# Editing a nanobody against a DUF4402 domain-containing protein

The target is a DUF4402 domain-containing protein from an unclassified Oleiphilus.

Target sequence, possibly a single domain: MKNVFKKAAIATTLVSGLGAGMAHADTFQALLQIVEPLQLTENTQMNLGQIDPSADAVTCTLAAGGARSGTGCFDAATNGVEGVIDVAGTDGLTFDITLGQSSSNGMTFVPAMIDNGEAALSLTGVTLQAAHQLTLGGTLTVDNATTAAAAAATATSIDYDVSVVYN

Starting nanobody, numbered sequentially along the chain: QVQLQESGGGLVQPGGSLRLSCAASGTTRVIIDMGWYRQAPGKERELVASIIYTGIADYAESVEGRFTISRDNVKNTLYLQMNSLKPEDTAMYYCRDEFGTSWGQGTQVTVSS

Backbone model:
């Protein structure tokens, strides 16, 4: 879009040739690029499977392929479900990912990204790709077995946080 | 890729002690959950103990009170202090990253009278 420069004509009848200066102004353009905000959408809800609150400090870890391990996993041979979160934004830009843990009903969940068979609590300098996905697991700890067992009829989920930011 | 190397196994008498070590390499990230497993001849591998990077440890009932798992997050090194060893503790001991498929080669512990 081009800005139109409007010139004001000033007529002075008193003195010809004195103060005859010409104002000059031009419009120039600065380039910009608007970056699309990062967006997170849950594609697949993580499922930790059945938890056995047998004692304080027992853990259940959900790993690659939904495999579970730890004495806090009830029927550990039965898989859970990895979480999948879609990331949308401006492809080709780099961004950072940070995971947040949560505690509820005598349990603490520490989420982890599963990236090429390795787990991470954070990743930095990740290049955003078309149809970019985060694959997630984590470790649930029973902090208080009595409290966790008492919640058996009411607790169906535990929160975790995913934070993303461009570099 | 995470690579795991166990050491510290050996032959001991009942009531003796051993300290196993597992060095992790091939990553600069802290390994979030690490564990010791054991396999006696003719049996399946079983979880002995695991420890998350925050220091919370999970023990199999058969070893609780006798074994202590610990880790050094800077070195990505896992330890198992085994005290009051019994003949039933005889097995090949393996280190594992609980989020991956990586296993060590194992170190033999033999407890014999």
């Amino acid at each position: 879009m081009k800005n139109v420069f409007k010139k004001a004509a000033i007529a002075t009848t008193l003195v010809s040739g004195l103060g005859a200066g010409m104002a000059h102004a031009d419009t120039f353009q600065a380039l910009l690029q608007i970056v699309e905000p990062l967006q997170l959408t849950e594609n697949t809800q993580m499922n930790l499977g059945q938890i056995d609150p047998s004692a304080d400090a027992v853990t259940c870890t959900l790993a690659a392929g939904g495999a579970r391990s730890g004495t806090g996993c009830f029927d550990a041979a039965t898989n859970g479900v990895e979480g999948v979160i879609d990331v949308a934004g401006t492809d080709g830009l780099t961004f950072d990912i940070t995971l947040g843990q949560s505690s509820s009903n005598g349990m603490t969940f520490v989420p982890a990204m599963i990236d090429n068979g390795e787990a991470a609590l954070s990743l930095t300098g990740v290049t955003l790709q078309a149809a970019h996905q985060l694959t997630l697991g984590g470790t649930l700890t029973v902090d208080n077995a009595t409290t966790a067992a008492a919640a058996a009829a009411t607790a169906t989920s535990i929160d975790y946080d995913v934070s993303v930011v461009y570099n | 890729q995470v690579q795991l190397q166990e050491s510290g196994g050996g032959l001991v008498q009942p009531g003796g002690s051993l300290r196993l070590s597992c060095a992790a390499s091939g990553t600069t990230r802290v390994i979030i959950d690490m564990g010791w497993y054991r396999q006696a001849p003719g049996k399946e591998r079983e979880l002995v103990a695991s420890i998350i990077y925050t220091g919370i440890a999970d023990y199999a009932e058969s070893v609780e009170g006798r074994f202590t798992i610990s880790r050094d997050n800077v070195k990505n090194t896992l330890y198992l202090q085994m005290n009051s060893l019994k003949p039933e503790d005889t097995a090949m001991y393996y280190c594992r990253d609980e989020f991956g498929t990586s296993w060590g080669q194992g170190t033999q512990v033999t407890v014999s009278s």

All structures and binding effects here are computed predictions, not laboratory measurements.

## 1. D33->H

The starting nanobody is the first reference. Its D33, in CDR1, hydrogen-bonds to target T61. With histidine there, the modelled interaction gets weaker. H33 keeps the hydrogen bond, so the contacts do not explain the decline, although the bulkier ring may fit less comfortably.

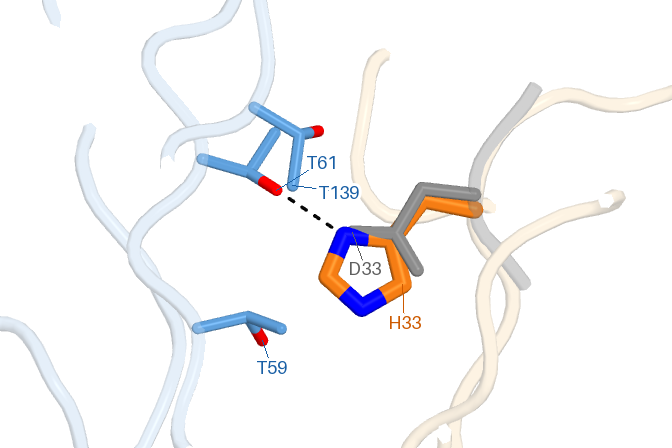
D33->H near target T59, T61 and T139, with the old side chain gray, the new one orange and target residues blue. Throughout, dashed lines are the polar contacts of just the one model drawn; a bond that most other predictions lack is treated as absent in the text.

## 2. D33->A and F99->L

Binder D33 bonds to target T61, while F99 in CDR3 rests against target T61, A63, A112, A119 and G138. The predicted effect is positive, and this mutant becomes the reference.

A33 only grazes target T61 and T139. L99 keeps the phenylalanine's contacts except A63, and its backbone now hydrogen-bonds to that of target A64. Leucine may let the loop settle closer, and alanine may avoid the cost of burying a charge, but the two contributions cannot be separated.

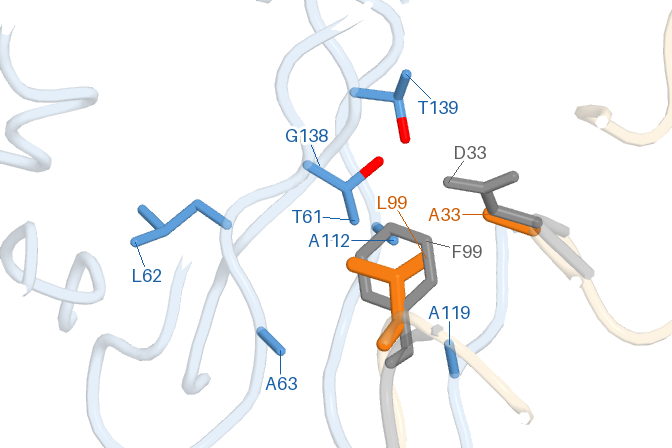
F99->L and D33->A among target T61, A63, A112, A119, G138 and T139.

## 3. I32->F and T101->F

In CDR1, I32 lies against target A119, A120 and L121. In CDR3, T101 brushes target A63 and A64. Together the phenylalanines make the modelled interaction weaker.

F32 leaves A120 but adds target V110, A112, G138 and T139, and F101 meets target A67. Meanwhile, binder L99 loses A112, G138 and its backbone bond to A64. The ring at 32 may be crowding L99 out, a reminder that new contacts can cost existing ones.

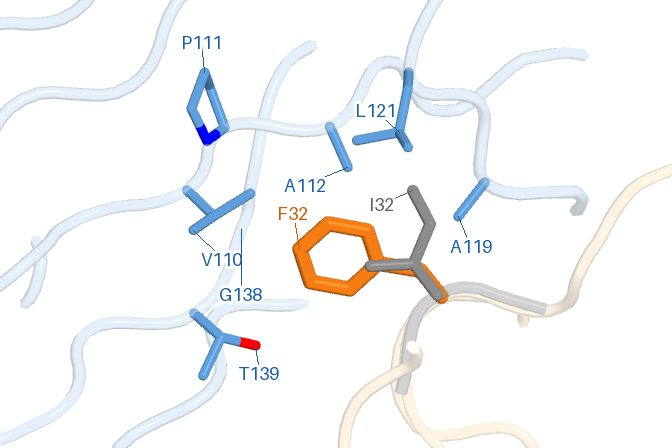
I32->F beside target V110, A112, A119, L121, G138 and T139.

## 4. Y59->F and L99->P

Binder Y59, in CDR2, makes slight contact with target T71. Binder L99 covers target T61, A112, A119 and G138 and bonds to the A64 backbone. The predicted effect is strongly negative, and the nanobody can no longer be placed reliably. Proline lacks an amide hydrogen and restricts the backbone, making it the likelier cause, though neither edit is tested alone.

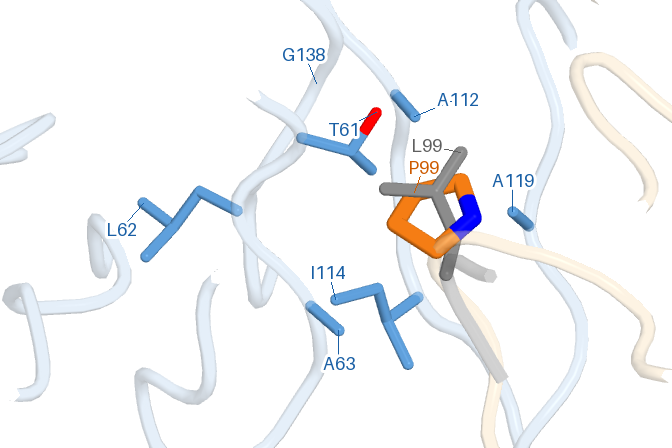
L99->P with target T61, A63, A112, A119 and G138.

## 5. Y59->W and T101->N

Both binder residues are peripheral, with Y59 skimming target T71 and T101 skimming target A63 and A64. The modelled interaction gets much weaker.

The replacements remain in light contact, N101 also approaching target A67, and binder D58 stops resting against target T59. Tryptophan might disturb its neighbour, but these small shifts hardly explain so large a drop.

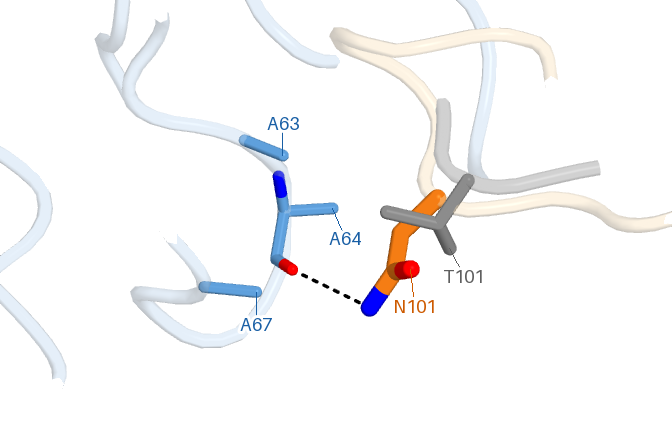
T101->N near target A63, A64 and A67.

## 6. A33->V and E98->R

Binder A33 sits loosely by target T61 and T139, and E98 in CDR3 hydrogen-bonds to target S69. The pair has a large negative predicted effect and leaves the binding arrangement uncertain. Arginine replaces a hydrogen-bond acceptor with a long, positive donor, while branched valine may need more room than position 33 offers. Either could be responsible.

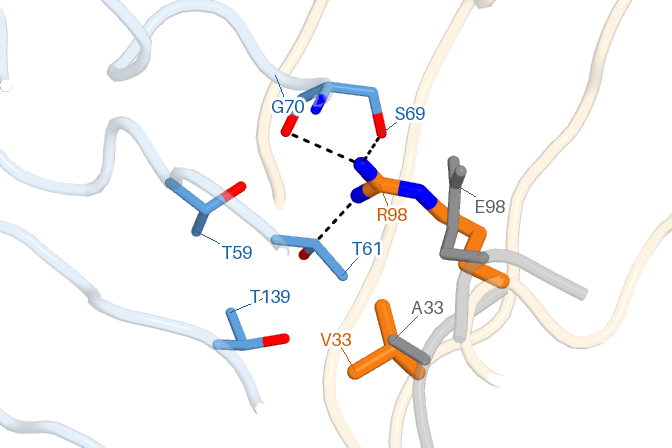
E98->R and A33->V near target T59, T61, S69, G70 and T139.

## 7. D58->R and D97->N

In CDR2, D58 nestles against target V58, T59 and T71, hydrogen-bonding to both the side chains and backbones of those threonines. In CDR3, D97 grazes target G117. Here the modelled interaction gets far weaker, with no dependable placement on the target. Suspicion falls mainly on position 58, since arginine is unlikely to reproduce a network built around a short carboxylate.

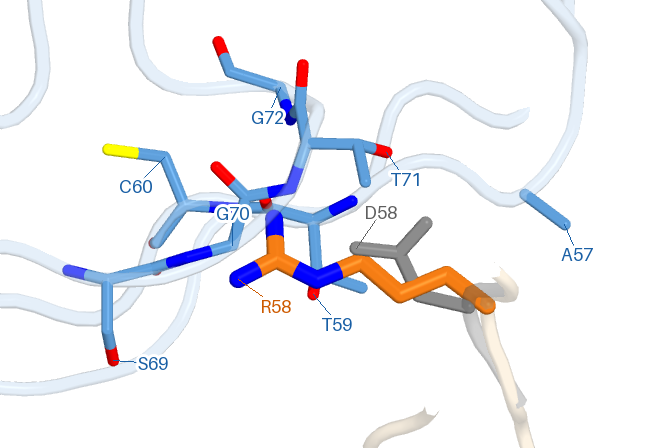
D58->R laid onto the reference pose, near target T59, S69, G70 and T71.

## 8. I56->W and D58->Q

Binder I56, in CDR2, contacts target A57 and T141, close to where binder D58 holds target T59 and T71. The predicted effect is sharply negative, and no trustworthy complex emerges. Glutamine can hydrogen-bond, but it is longer than aspartate and neutral, so it may miss the threonines. Tryptophan could also be too large for its site.

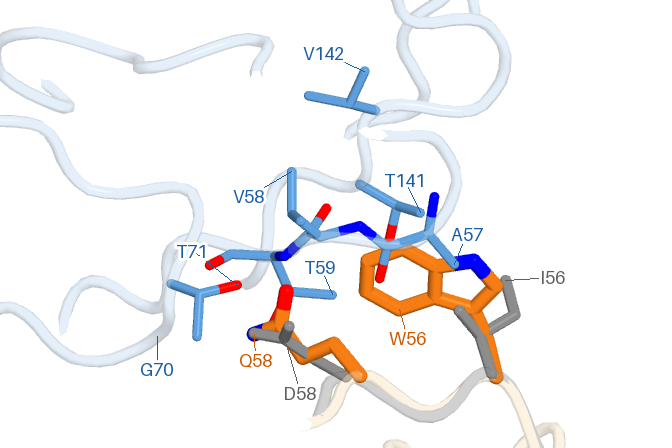
D58->Q and I56->W laid onto the reference pose, near target A57, V58, T59, T71 and T141.

## 9. V30->L and I52->L

V30 in CDR1 lightly touches target A119, and I52 in CDR2 leans on target T139. With both leucines the modelled interaction gets stronger, and the mutant is the new reference.

Each leucine keeps its predecessor's partner, so the contacts do not account for the gain. Moving the side-chain branch away from the backbone may ease the fit at either position.

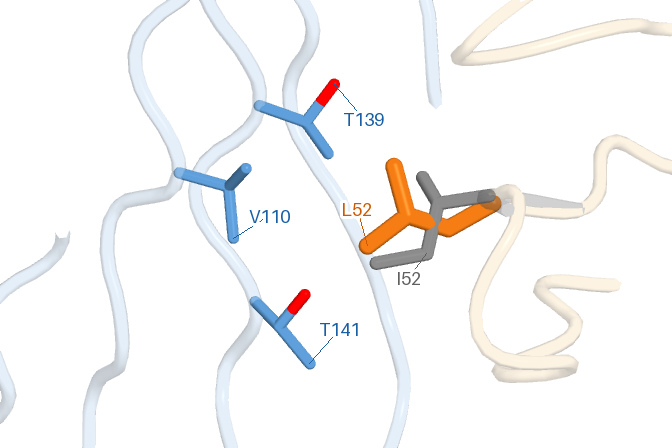
I52->L beside target V110, T139 and T141.

## 10. Y53->F and L99->G

Binder Y53, in CDR2, rests on target L121, while binder L99 fills the patch around target A112, A119 and G138. A strongly negative predicted effect follows, and the model cannot settle on a binding position. Glycine removes the nonpolar side chain and loosens the loop, which probably matters more than losing the tyrosine hydroxyl, although the edits come together.

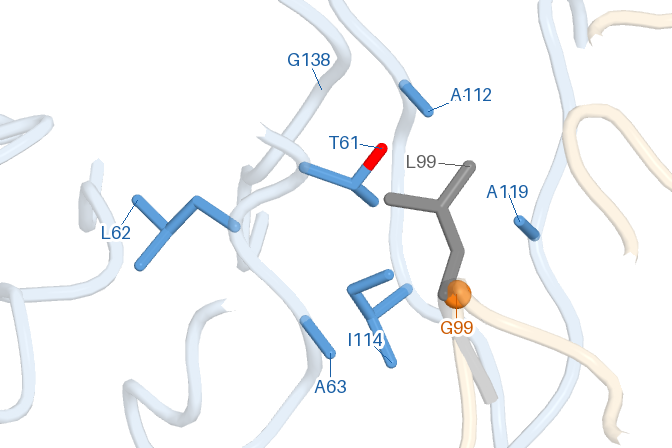
L99->G laid onto the reference pose, near target T61, A112, A119 and G138.

## 11. Y53->W

This mutant changes only binder Y53, whose ring lies against target L121. The modelled interaction becomes much weaker. W53 contacts target V110 instead of L121, suggesting that the larger ring cannot sit where tyrosine does. Being aromatic is apparently not enough.

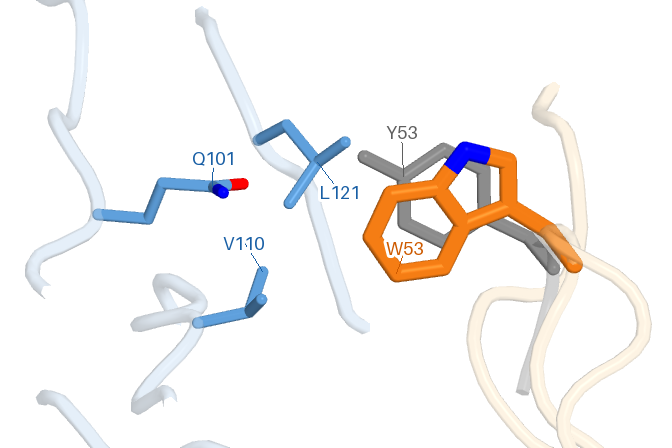
Y53->W with target Q101, V110 and L121.

## 12. R29->F and D58->R

R29 in CDR1 forms salt bridges with target D115 and E118 and lies against D115 and A120. Binder D58 bonds to target T59 and T71. The predicted effect is heavily negative, with no reliable docked structure. Phenylalanine cannot pair with the acidic residues, and arginine again replaces the aspartate, so two polar anchors are probably lost at once.

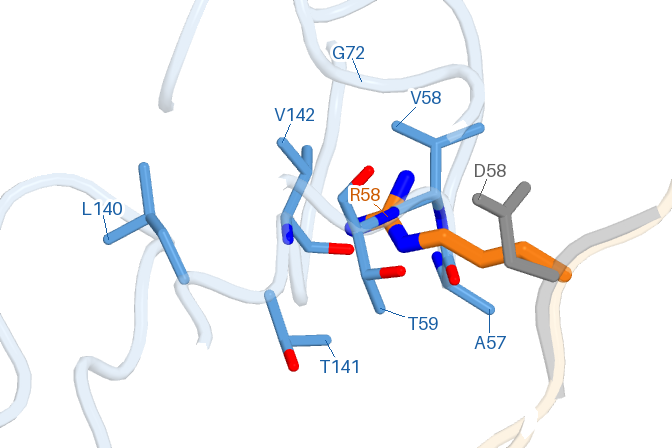
D58->R laid onto the reference pose, near target A57, V58, T59 and T141.

## 13. I32->G and D97->N

Binder I32 covers target A119, A120 and L121, whereas binder D97 has no consistent partner in the current reference. The modelled interaction gets far weaker.

G32 retains only a faint contact with A119, and N97 brushes target G117, E118 and A119. Binder T27 loses its hydrogen bond to target E118, and binder I56 leaves target A57. Stripping away the isoleucine plausibly unsettles CDR1, but the edit at 97 may contribute.

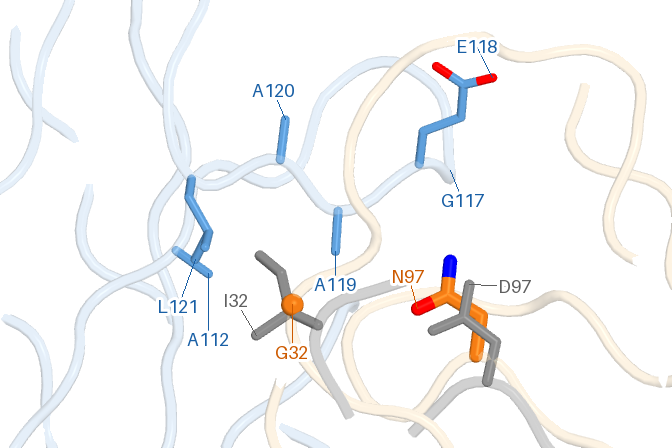
I32->G and D97->N near target G117, E118, A119, A120 and L121.

## 14. A57->M and D97->Q

The binder's A57, in CDR2, just reaches the target's own A57, and binder D97 makes no lasting target contact. The predicted effect is negative and large.

M57 stays in marginal contact, Q97 skims target G117, E118 and A119, and binder I56 again loses target A57. The contacts explain little. Every mutant lacking D97 fares badly, so it might support the CDR3 loop, but each carries another edit.

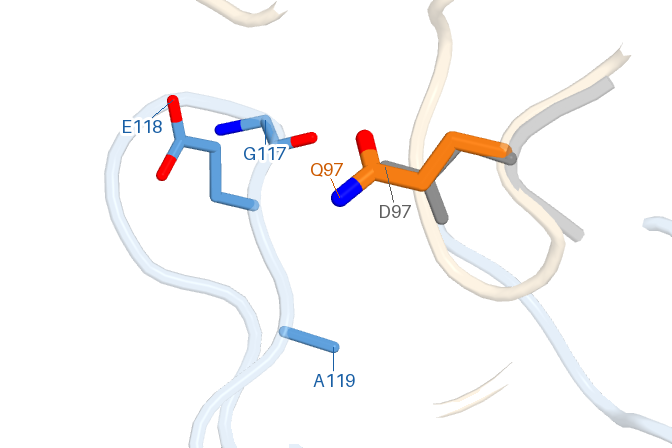
D97->Q beside target G117, E118 and A119.

## 15. D58->N and E98->Y

These binder acids both make hydrogen bonds, D58 to target T59 and T71 and E98 to target S69. Replacing them leaves the modelled interaction much weaker and the nanobody's position unresolved. Asparagine matches aspartate in size but swaps an accepting oxygen for a donating group, which may break the network. A bulky tyrosine at 98 could be equally disruptive.

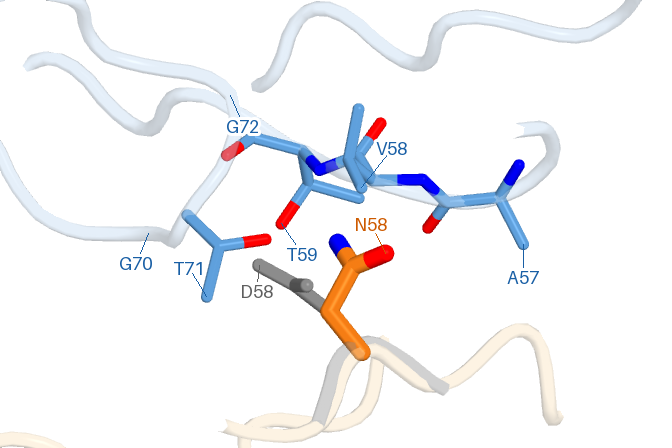
D58->N laid onto the reference pose, near target V58, T59, G70 and T71.

## 16. I32->L and D58->F

Binder I32 sits against target A119, A120 and L121, and binder D58 engages target T59 and T71. The predicted effect is strongly negative, again without a credible placement. Phenylalanine's side chain cannot make the aspartate's hydrogen bonds, so it is the more probable cause, and little can be concluded about leucine at 32.

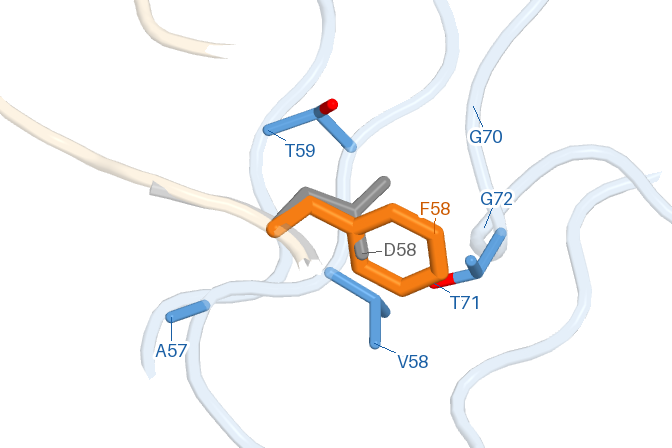
D58->F laid onto the reference pose, near target V58, T59, G70 and T71.

## 17. L52->V and Y53->F

These CDR2 neighbours contact target T139 through L52 and target L121 through Y53. Trimming both makes the modelled interaction far weaker.

F53 still rests on L121, but V52 only grazes target T59 and T139. Valine may be too short for a site that accepts isoleucine and leucine, although a role for the missing tyrosine hydroxyl cannot be excluded.

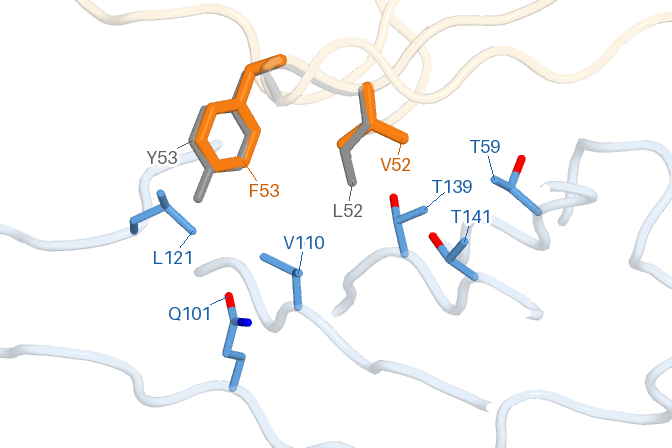
Y53->F and L52->V among target T59, V110, L121, T139 and T141.

## 18. G100->L

G100 in CDR3 makes only glancing contact with target G117. Leucine has a positive predicted effect, and this mutant becomes the reference.

L100 lies against target G117 and E118. Binder E98 gains contact with target T61, while binder V2 gives up E118. Since this is a lone edit, it earns the credit, probably by covering surface that glycine leaves open and steadying the loop.

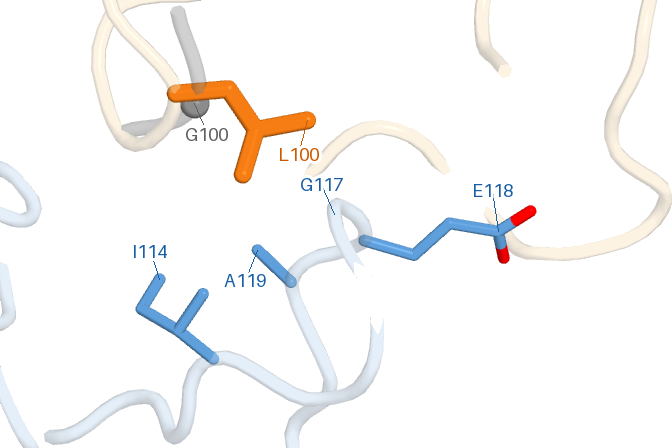
G100->L beside target I114, G117, E118 and A119.

## The resulting design

The best design overall is mutant 18, which carries V30->L, D33->A, I52->L, F99->L and G100->L. Its modelled interaction is much stronger than the starting nanobody's, and its interface is predicted with confidence.

Final sequence: QVQLQESGGGLVQPGGSLRLSCAASGTTRLIIAMGWYRQAPGKERELVASILYTGIADYAESVEGRFTISRDNVKNTLYLQMNSLKPEDTAMYYCRDELLTSWGQGTQVTVSS

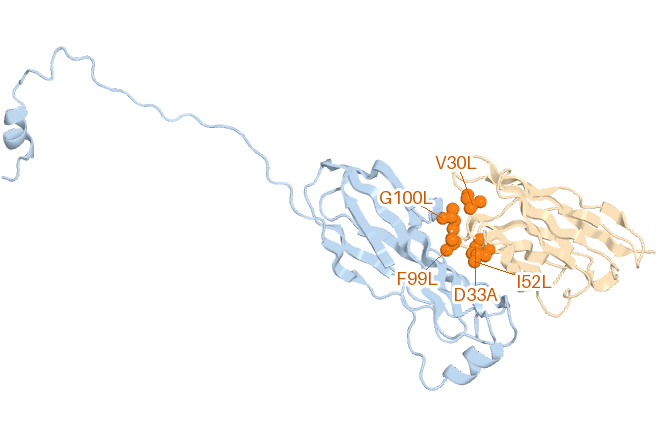
The final complex, with the target pale blue, the binder pale orange and side chains that differ from the start as orange spheres.

## What this target wants from a binder

The predictions favor medium-sized aliphatic side chains across the middle of the interface. Binder I32 covers target A119 to L121, L52 meets target T139, and L100 covers target G117 and E118. L99 fills the patch around target T61, A112, A119 and G138 while bonding to the A64 backbone. Further support comes from binder Y53 on target L121, I56 on target A57 and T141, and framework L47 on target G70. Small alanine is compatible with position 33.

Around these, the predictions favor keeping the polar anchors: binder D58 for target T59 and T71, E98 for target S69, R29 for target D115 and E118, and T27 for target E118. Every mutant replacing D58, E98 or R29 loses its reliable placement, though always alongside a second edit.

The clearest things to avoid, each tested alone, are tryptophan at 53 and histidine at 33. Paired edits also caution against glycine or phenylalanine at 32, glycine or proline at 99, valine at 52, and replacing Y59 or D97. Overall, the predictions favor modest nonpolar additions that leave the existing anchors in place.